The binder covers a surface made of strands and the loops beside them. At its center lies a mostly greasy patch with an aromatic character, framed by polar loops whose exposed backbone can take part in hydrogen bonds. Positively charged side chains sit around the rim. A good partner therefore has to fill the middle and satisfy the edges.

The target is a yeast cell wall synthesis Kre9/Knh1-like N-terminal domain-containing protein from Mycosphaerellaceae; the chain used may be one domain of it. The binder is a 70-residue minibinder built from three helices. No laboratory binding measurements stand behind this account: the structures and the outcomes alike are computed, and whether any of these designs really binds is unknown.

Target sequence: MQLQLLLLGTLSLVSAYTKPQANPTWNALRLPDLTHPVTKGKPFTVTWDGTPKKVDGVTVSLVLCRGNSNTCKVDDKALVEKVPASQKSWTWNVPCDLKPGTAKTDSGYGMLVIVDGTGEFQYSTQFSVLDNAEGCKKKAMEYRA

Starting design: DKEKIEKLLEKMEKAQERGDDEKARKYLEEMKKIFASISSDVSEEDLLQMGLMVNDAENLFEMYMRRRRQ

This is the structural model for those sequences.
């Protein structure tokens, strides 16, 4: 049946986060930031403040933006969705296929914390992704084992 | 307007590097005024990018002010 294929054709089982609105809130995403880079292949604890204050019962998605802030492209897929906003942190296992980059350049990164449903968001400062060829080599070997 | 915000962000960063917090604050406030005044005619993508730049600038300013109070 075509309707059943449409349900399966939501093969876009890919969860979609709420697109950020153009009116950002100003309570900062705390980390990462310009002076706290992340390293590929290592965990990093993302942190944010809980304001503005309807965060009880509210969830957020964390999404990368690639490039300098004036040209960055918001990723189509979130790093994580539906994290309780009141949790104020989430540990990101930085993937080894993330391209290293330098904050404040075209290779830099930003992070958005986006309220699910409304699209209200906060943005980190630009942050760098540090290379970790040795650590990521170890992880590749573990996966093959 | 996007270009104006870009240049103000650069000026603010340079002011912070030399410790001129008052000029940095003035540049930030100017960016916020420009952003607040343009919400009607600009593509959604450009508006988002300008909002990201202003949010980046505000977060950067707060980060530097926090460090200087230590």

In the starting model, the binder's helix 3 did most of the work. Its Leu52 packed on the target's Leu112, Phe121 and Tyr123, at the greasy center. Nearby, Gln49 hydrogen-bonded to the backbone of Cys72, Asp56 to Ser69 and the backbone of Gln126, and Asn59 to the backbone of Tyr123. Leu60 packed on Leu34 and Thr125. From helix 1, Glu6 hydrogen-bonded to Asn70 and Glu13 formed a salt bridge with Lys104. This design was the first current lead.

## Step 1: L9Y + Q49Y + L52H + D56A

These four swaps, taken together, were predicted to destabilize the complex, and the starting design stayed the current lead. Leu52 had filled the greasy center, while Gln49 and Asp56 had made hydrogen bonds at its edges; Leu9 had only grazed Ser69. No dependable arrangement was modelled for the variant, so its new contacts cannot be read. Alanine cannot replace the hydrogen bonds of Asp56, which may have contributed, but the step does not separate the four effects.

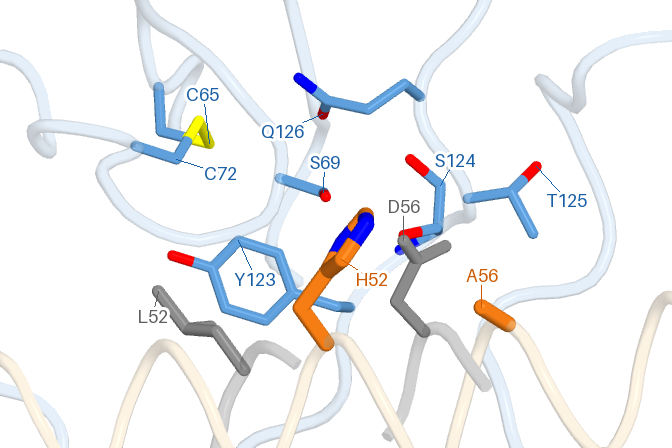
Close-up of L52H and D56A, with the old side chains in gray, the new ones in orange and target residues, including Cys65, Ser69, Tyr123 and Gln126, in blue. Throughout, dashed lines are the polar contacts of just the one model drawn; the text goes by what most predictions agree on, which may be fewer bonds.

## Step 2: N59L

This swap was expected to hurt binding, and it was not carried forward. In the current lead, Asn59 on helix 3 hydrogen-bonded to the backbone of the target's Tyr123. The model did not settle on a trustworthy position for Leu59. Leucine's side chain is nonpolar and cannot make that hydrogen bond, which may account for part of the predicted loss.

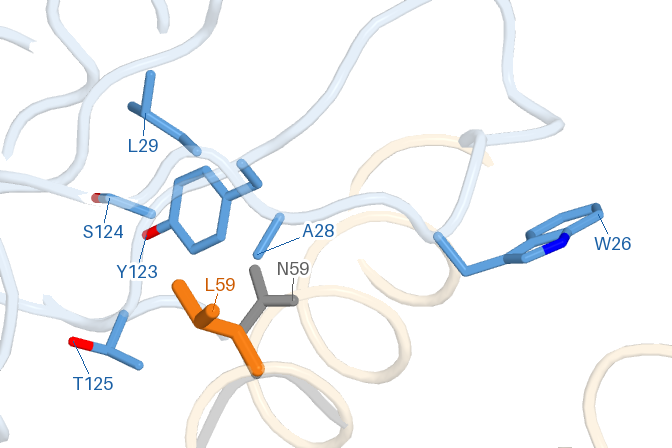
N59L laid onto the earlier design's pose, beside target residues Trp26, Leu29, Tyr123, Ser124 and Thr125.

## Step 3: E6S + L52V + N59F + L60H

The predicted effect of this set was negative, so the current lead was unchanged. Before the swaps, Glu6 hydrogen-bonded to Asn70, Leu52 packed on the central patch, Asn59 held the backbone of Tyr123, and Leu60 packed on Leu34 and Thr125. The variant's placement was too uncertain to show what replaced these contacts. Valine is smaller than leucine and might fill the center less fully, but the blame cannot be assigned to any one swap.

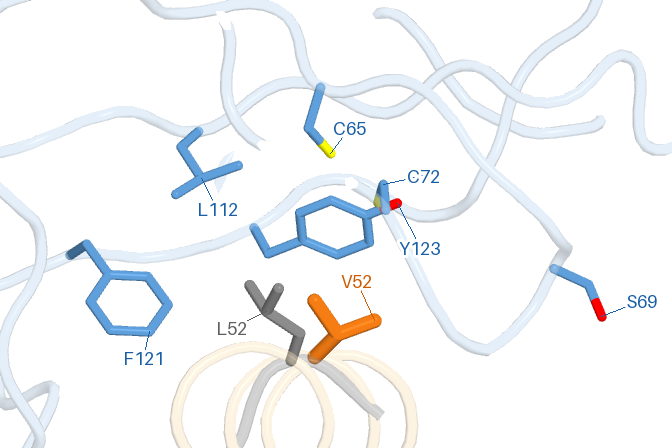
Close-up of L52V with target residues Cys65, Ser69, Cys72, Leu112, Phe121 and Tyr123.

## Step 4: N59Q

Glutamine at position 59 was predicted to destabilize the complex, and Asn59 was kept. The swap preserved the amide group that had hydrogen-bonded to the backbone of Tyr123, but on a longer side chain. The model offered no firm pose in which to look for that bond. The extra length may have suited the site poorly, though the contacts do not establish this.

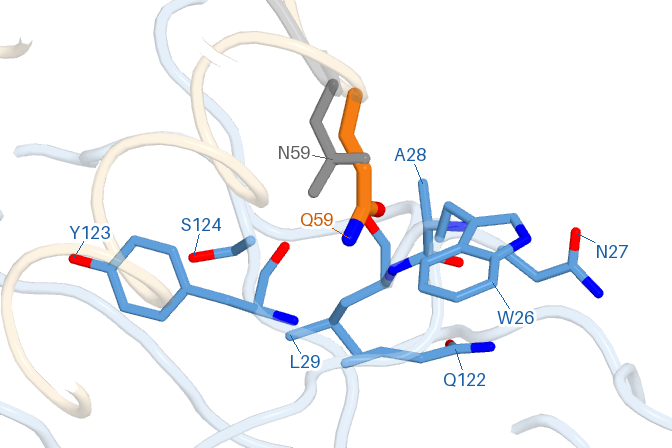
N59Q laid onto the earlier design's pose, near target residues Trp26, Asn27, Gln122, Tyr123 and Ser124.

## Step 5: L52P

Proline at position 52 was expected to hurt, and the current lead kept its leucine. Leu52 had packed on Leu112, Phe121 and Tyr123 from within helix 3. How Pro52 would sit against them was left unresolved by the model. Proline fits poorly inside a helix, so the swap may have disturbed the binder's own shape as well as its contact with the target.

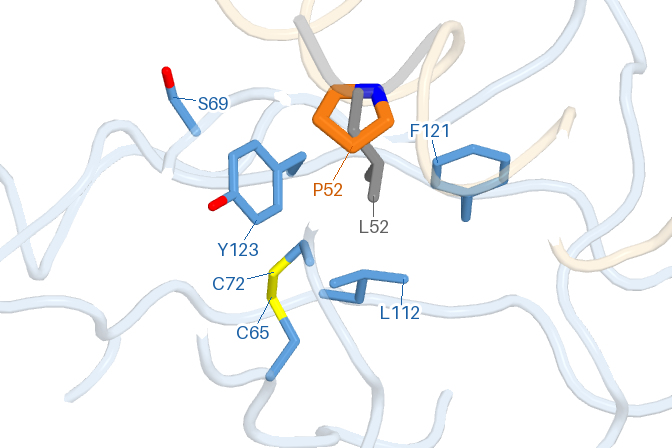
Close-up of L52P facing target residues Cys65, Leu112, Phe121 and Tyr123.

## Step 6: N59Y

This swap was predicted to make little difference, and the current lead was retained. Tyr59 gave up the hydrogen bond to the backbone of Tyr123 and packed on Leu34 and Thr125 instead. The whole pose shifted: Glu44, Glu45 and Leu48 gained packing on Lys19, Lys73 and Val74, while Leu52 lost Phe121 and Asp56 lost its packing on Ser69 and Tyr123. These gains and losses may roughly have balanced.

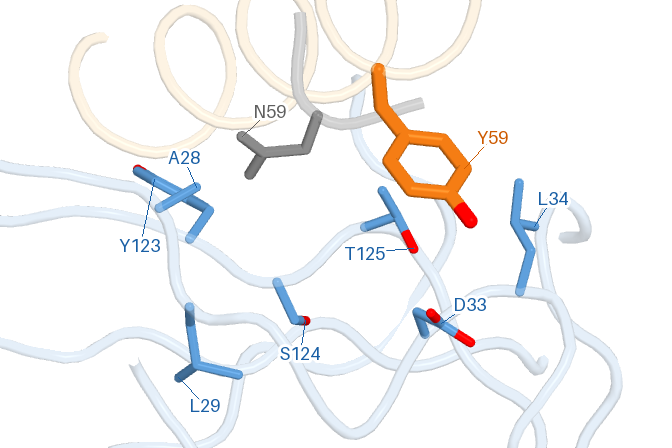
Close-up of N59Y with target residues Asp33, Leu34, Tyr123, Ser124 and Thr125.

## Step 7: D56E

Here the predicted effect was strongly positive, and D56E was carried forward into a new current lead. Asp56 had hydrogen-bonded to Ser69 and to the backbone of Gln126. Glu56 kept both bonds, packed on Tyr123 and Thr125, and added a salt bridge with Lys104. Glutamate carries the same negative charge on a longer side chain, which probably let it reach the lysine.

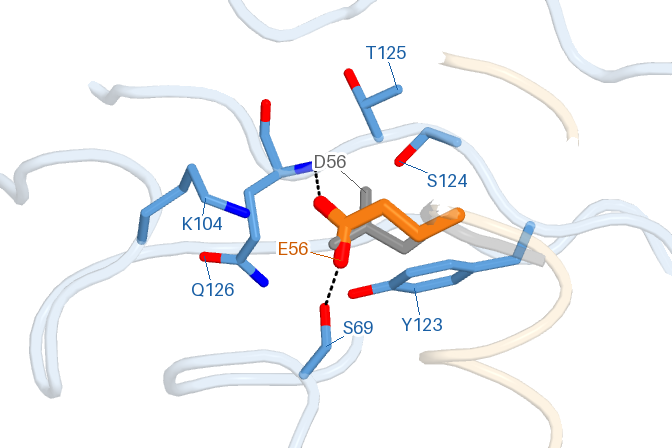
Close-up of D56E with target residues Ser69, Lys104, Tyr123, Thr125 and Gln126.

## Step 8: E56H

Histidine at position 56 was predicted to destabilize the complex by a large margin, so Glu56 stayed. In the current lead that glutamate joined a salt bridge with Lys104 to hydrogen bonds at Ser69 and the backbone of Gln126. No clear binding arrangement emerged with His56. Histidine lacks glutamate's negative charge, so it could not be expected to replace the salt bridge.

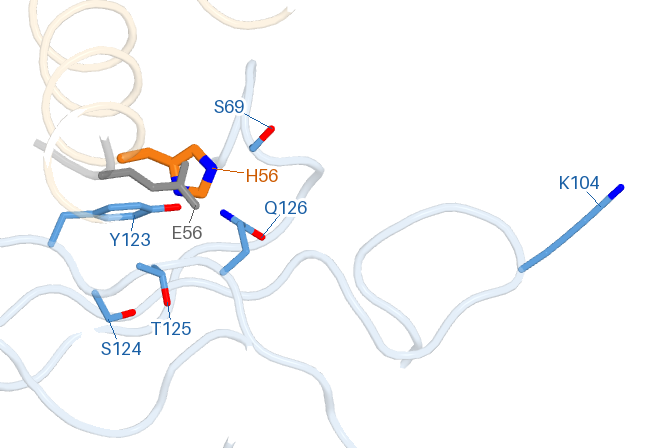
Close-up of E56H with target residues Ser69, Lys104, Ser124 and Gln126.

## Step 9: E13W

Replacing Glu13 on helix 1 was expected to hurt badly, and the swap was dropped. Glu13 had formed a salt bridge with the target's Lys104. Trp13 still packed on that lysine and also touched Leu34, so the position did not lose contact altogether. The likely cost was electrostatic: the large aromatic side chain supplied surface but no negative charge.

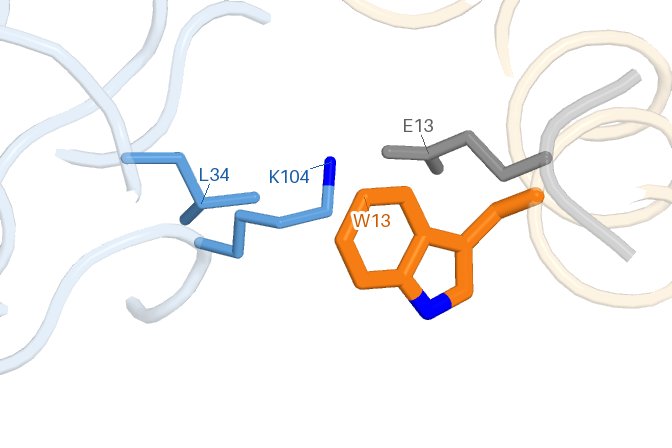
Close-up of E13W beside target residues Leu34 and Lys104.

## Step 10: E6L + E45Y + Q49R + M63K

Together, these swaps had a strongly negative predicted effect, and none was carried forward. Glu6 had hydrogen-bonded to Asn70, Glu45 had paired with Lys73, and Gln49 had held the backbone of Cys72; Met63 had made only slight contact with Asp33. The variant could not be placed with confidence. Losing the negative charge opposite Lys73 may have mattered, but nothing here isolates it from the other changes.

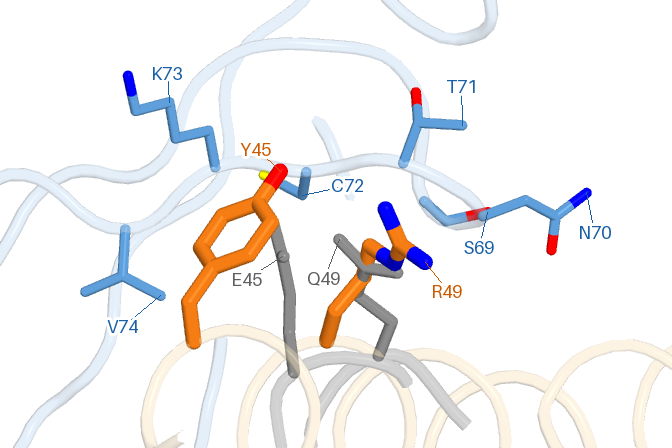
Close-up of E45Y and Q49R with target residues Asn70, Thr71, Cys72, Lys73 and Val74.

## Step 11: E45Y + L47Q + L52E + E56F

This combination was predicted to be far worse than the current lead, which stood unchanged. Glu45 and Glu56 had made salt bridges with Lys73 and Lys104, Leu47 had packed on Ala22, and Leu52 had filled the central patch. The replacements had no well-defined pose to compare. L52E would bring a charge towards greasy side chains, a plausible handicap, yet its share of the loss is unknown.

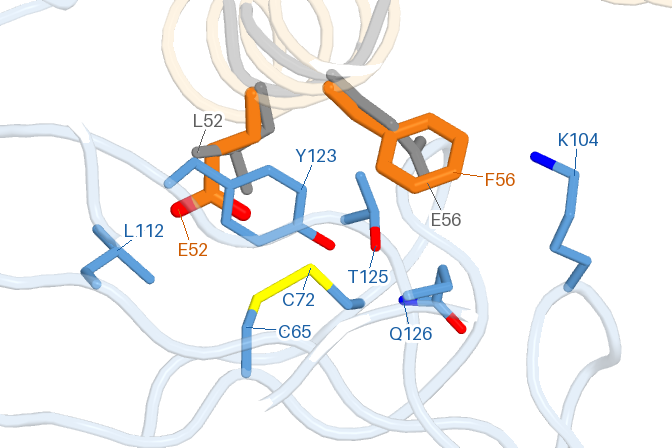
L52E and E56F laid onto the earlier design's pose, with target residues Cys65, Lys104, Leu112, Tyr123 and Gln126.

## Step 12: E6I + F35E + Q49E + E56I

The set was expected to hurt binding greatly, and all four original residues were kept. Three of them, Glu6, Gln49 and Glu56, had made hydrogen bonds to the target, while Phe35 on helix 2 had packed on Asn23. The model gave no convincing view of the new interface. Isoleucine at positions 6 and 56 could not restore the polar contacts, a possible contributor within an inseparable group.

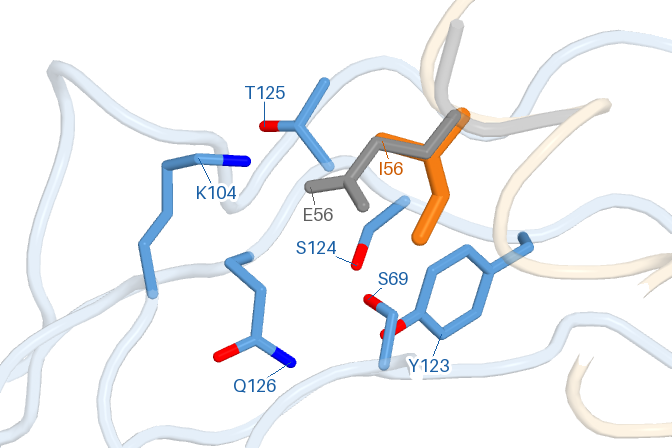
E56I laid onto the earlier design's pose, near target residues Ser69, Lys104, Tyr123 and Thr125.

## Step 13: E45P

Proline at position 45 was predicted to destabilize the complex severely, and Glu45 was retained. Glu45 had packed on Lys73 and formed a salt bridge with it; Pro45 held no lasting contact. Phe35 gained packing on Pro24, but Glu6 lost its packing on Asn70, and Glu13 and Glu56 both lost their salt bridges with Lys104. The missing charge at position 45 probably contributed, although the damage spread well beyond it.

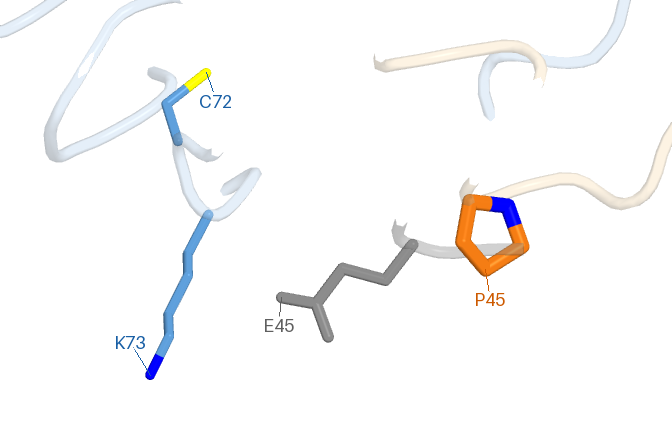
Close-up of E45P beside target residues Cys72 and Lys73.

## Step 14: E13I + L48F + G51I + L60Y

These swaps were predicted to make binding worse, so the current lead remained in place. Several contacts actually grew: Phe48 packed on Pro20, Val74, Leu112 and Phe121, Ile51 reached Phe121, and Tyr60 touched both Leu34 and Thr125. Against that, Ile13 scarcely met Lys104, Glu56 lost its salt bridge with the same lysine, and Leu47 left Ala22. The added greasy contact perhaps did not repay the lost charge pairing, but the swaps were not tested apart.

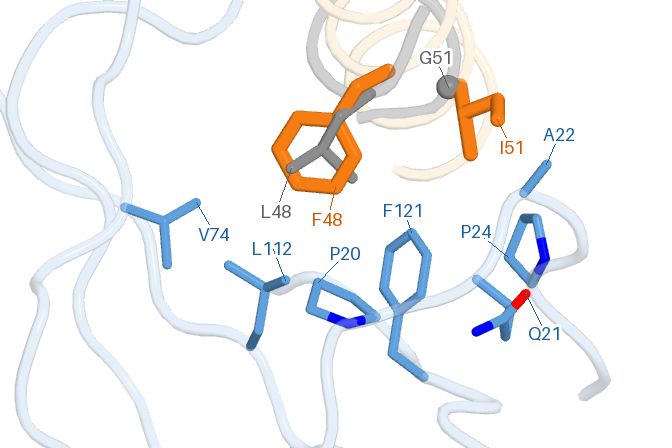
Close-up of L48F and G51I with target residues Pro20, Ala22, Pro24, Val74, Leu112 and Phe121.

## Step 15: E13K

Lysine at position 13 had a strongly negative predicted effect, and Glu13 was kept. The former salt bridge with Lys104 disappeared, and Lys13 found no stable partner on the target. Glu56 also lost its salt bridge with Lys104, its packing on Thr125 and its hydrogen bond to the backbone of Gln126. Placing a positive charge near the target's own lysine probably caused repulsion.

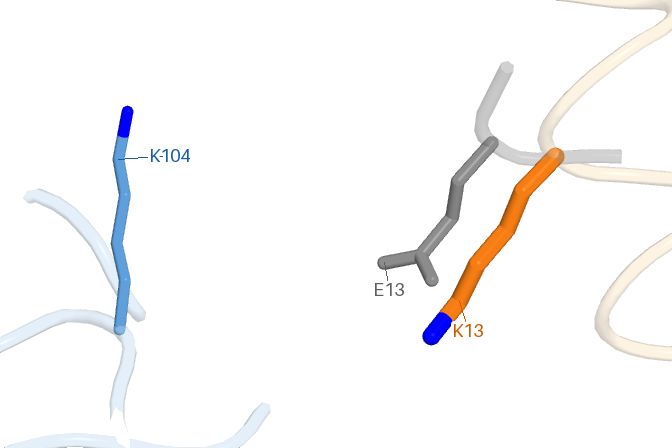
Close-up of E13K and the target's Lys104.

## Step 16: Q49T

Threonine at position 49 was expected to hurt considerably, and the current lead kept Gln49. That glutamine had packed on Asn70 and Thr71 and hydrogen-bonded to the backbone of Cys72. Thr49 kept only the packing on Asn70. Threonine is polar too, but its side chain is shorter, which may explain why the other contacts were lost.

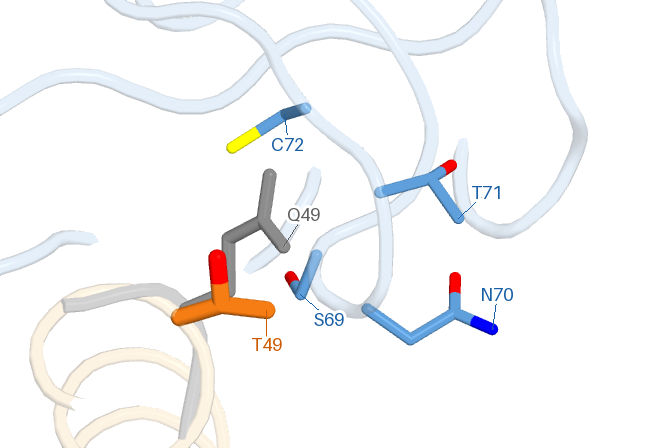
Close-up of Q49T with target residues Ser69, Asn70, Thr71 and Cys72.

## Step 17: Q49H

Histidine at position 49 was predicted to stabilize the complex, and Q49H joined D56E in the current lead. His49 preserved the packing on Asn70 and Thr71 and the hydrogen bond to the backbone of Cys72, while adding one to the backbone of Asn70. Its polar ring seems to have suited this loop, where a second hydrogen bond could be made without giving up the first.

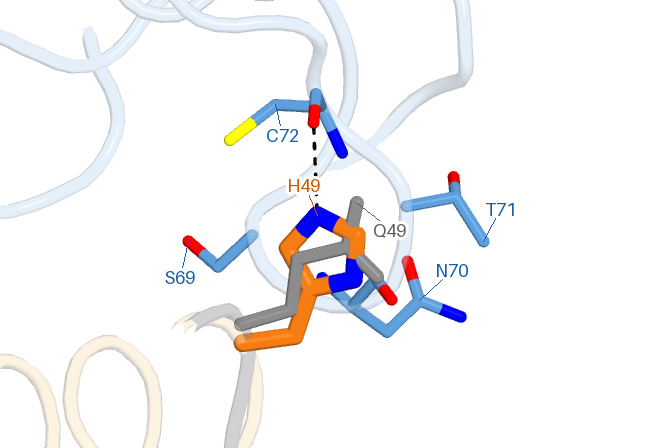
Close-up of Q49H with target residues Asn70, Thr71 and Cys72.

## Step 18: L52F

On its own, this swap was expected to hurt binding badly, and Leu52 stayed in the current lead. The leucine had packed on Leu112, Phe121 and Tyr123. The model did not commit to a usable pose for Phe52. Phenylalanine is also greasy, so polarity is not the obvious problem; its larger size may have been hard to fit with the surrounding residues as they were.

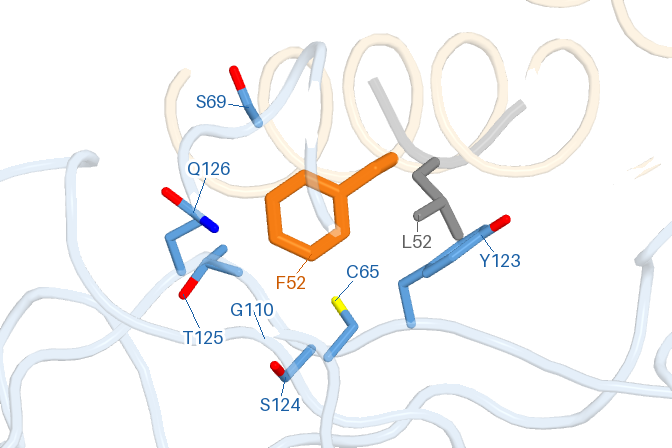
Close-up of L52F with target residues Cys65, Gly110, Tyr123, Ser124 and Thr125.

## Step 19: G51Q + L52F + N55Q + N59L

This combination was predicted to stabilize the complex, and all four swaps were carried forward. Gln51 replaced a glycine that had hardly met Pro24, packing on Ala22, Asn23 and Phe121 and hydrogen-bonding to the backbone of Asn23 and Pro24. Phe52 spread over Cys65, Cys72, Val74, Leu112, Phe121 and Tyr123. Gln55 kept its hydrogen bond to the backbone of Tyr123 but lost its packing on Pro24 and its bond to Gln122. Leu59 exchanged its hydrogen bond for packing on Ser124 and Thr125. The broader contact may explain the gain, though no single swap can claim it.

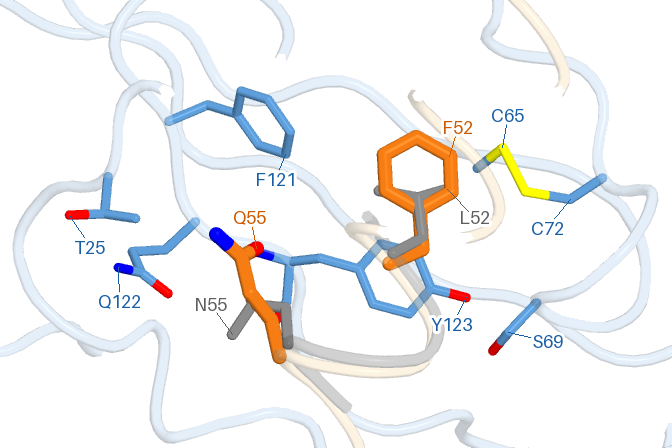
Close-up of L52F and N55Q with target residues Thr25, Cys65, Cys72, Phe121, Gln122 and Tyr123.

## The final design

The last current lead was the best design overall, with a predicted improvement over the start that was large. It carried D56E, Q49H, G51Q, L52F, N55Q and N59L, and its modelled interface was well defined.

Final design: DKEKIEKLLEKMEKAQERGDDEKARKYLEEMKKIFASISSDVSEEDLLHMQFMVQEAELLFEMYMRRRRQ

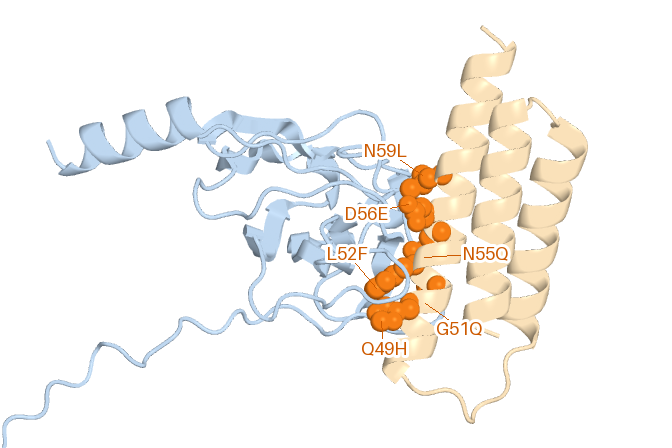
The whole final complex, with the target in pale blue, the binder in pale orange and the side chains that differ from the start as orange spheres.

## What this target wants from a binder

The predictions favor negative charge near the target's Lys104. Glutamate served well at binder positions 13 and 56, and each single swap that removed it was predicted to be costly. At position 56, glutamate was also favored over the shorter aspartate. Glu45 opposite Lys73 followed the same pattern, although its only single test used proline, which changes more than charge.

Position 49 favors a polar side chain that can reach the backbone of Cys72. Glutamine did this, histidine did it better, and threonine lost the bond.

The center favors a greasy side chain at position 52, but size depends on the surroundings: phenylalanine was unfavorable alone and favorable alongside G51Q, N55Q and N59L. Proline there is best avoided, and the charged or polar replacements appeared only in losing combinations. Position 59 is similarly dependent on context, since leucine lost alone but belonged to the final winning set. Glutamine at 51 and 55 looks useful within that set, without separate proof.

Leucine at positions 48 and 60 and glutamate at position 6 make sensible contacts and are reasonable to keep, though their replacements were tried only in groups. Above all, the predictions advise against trading a charge pair or a backbone hydrogen bond for greasy contact alone, unless neighboring changes make up the loss.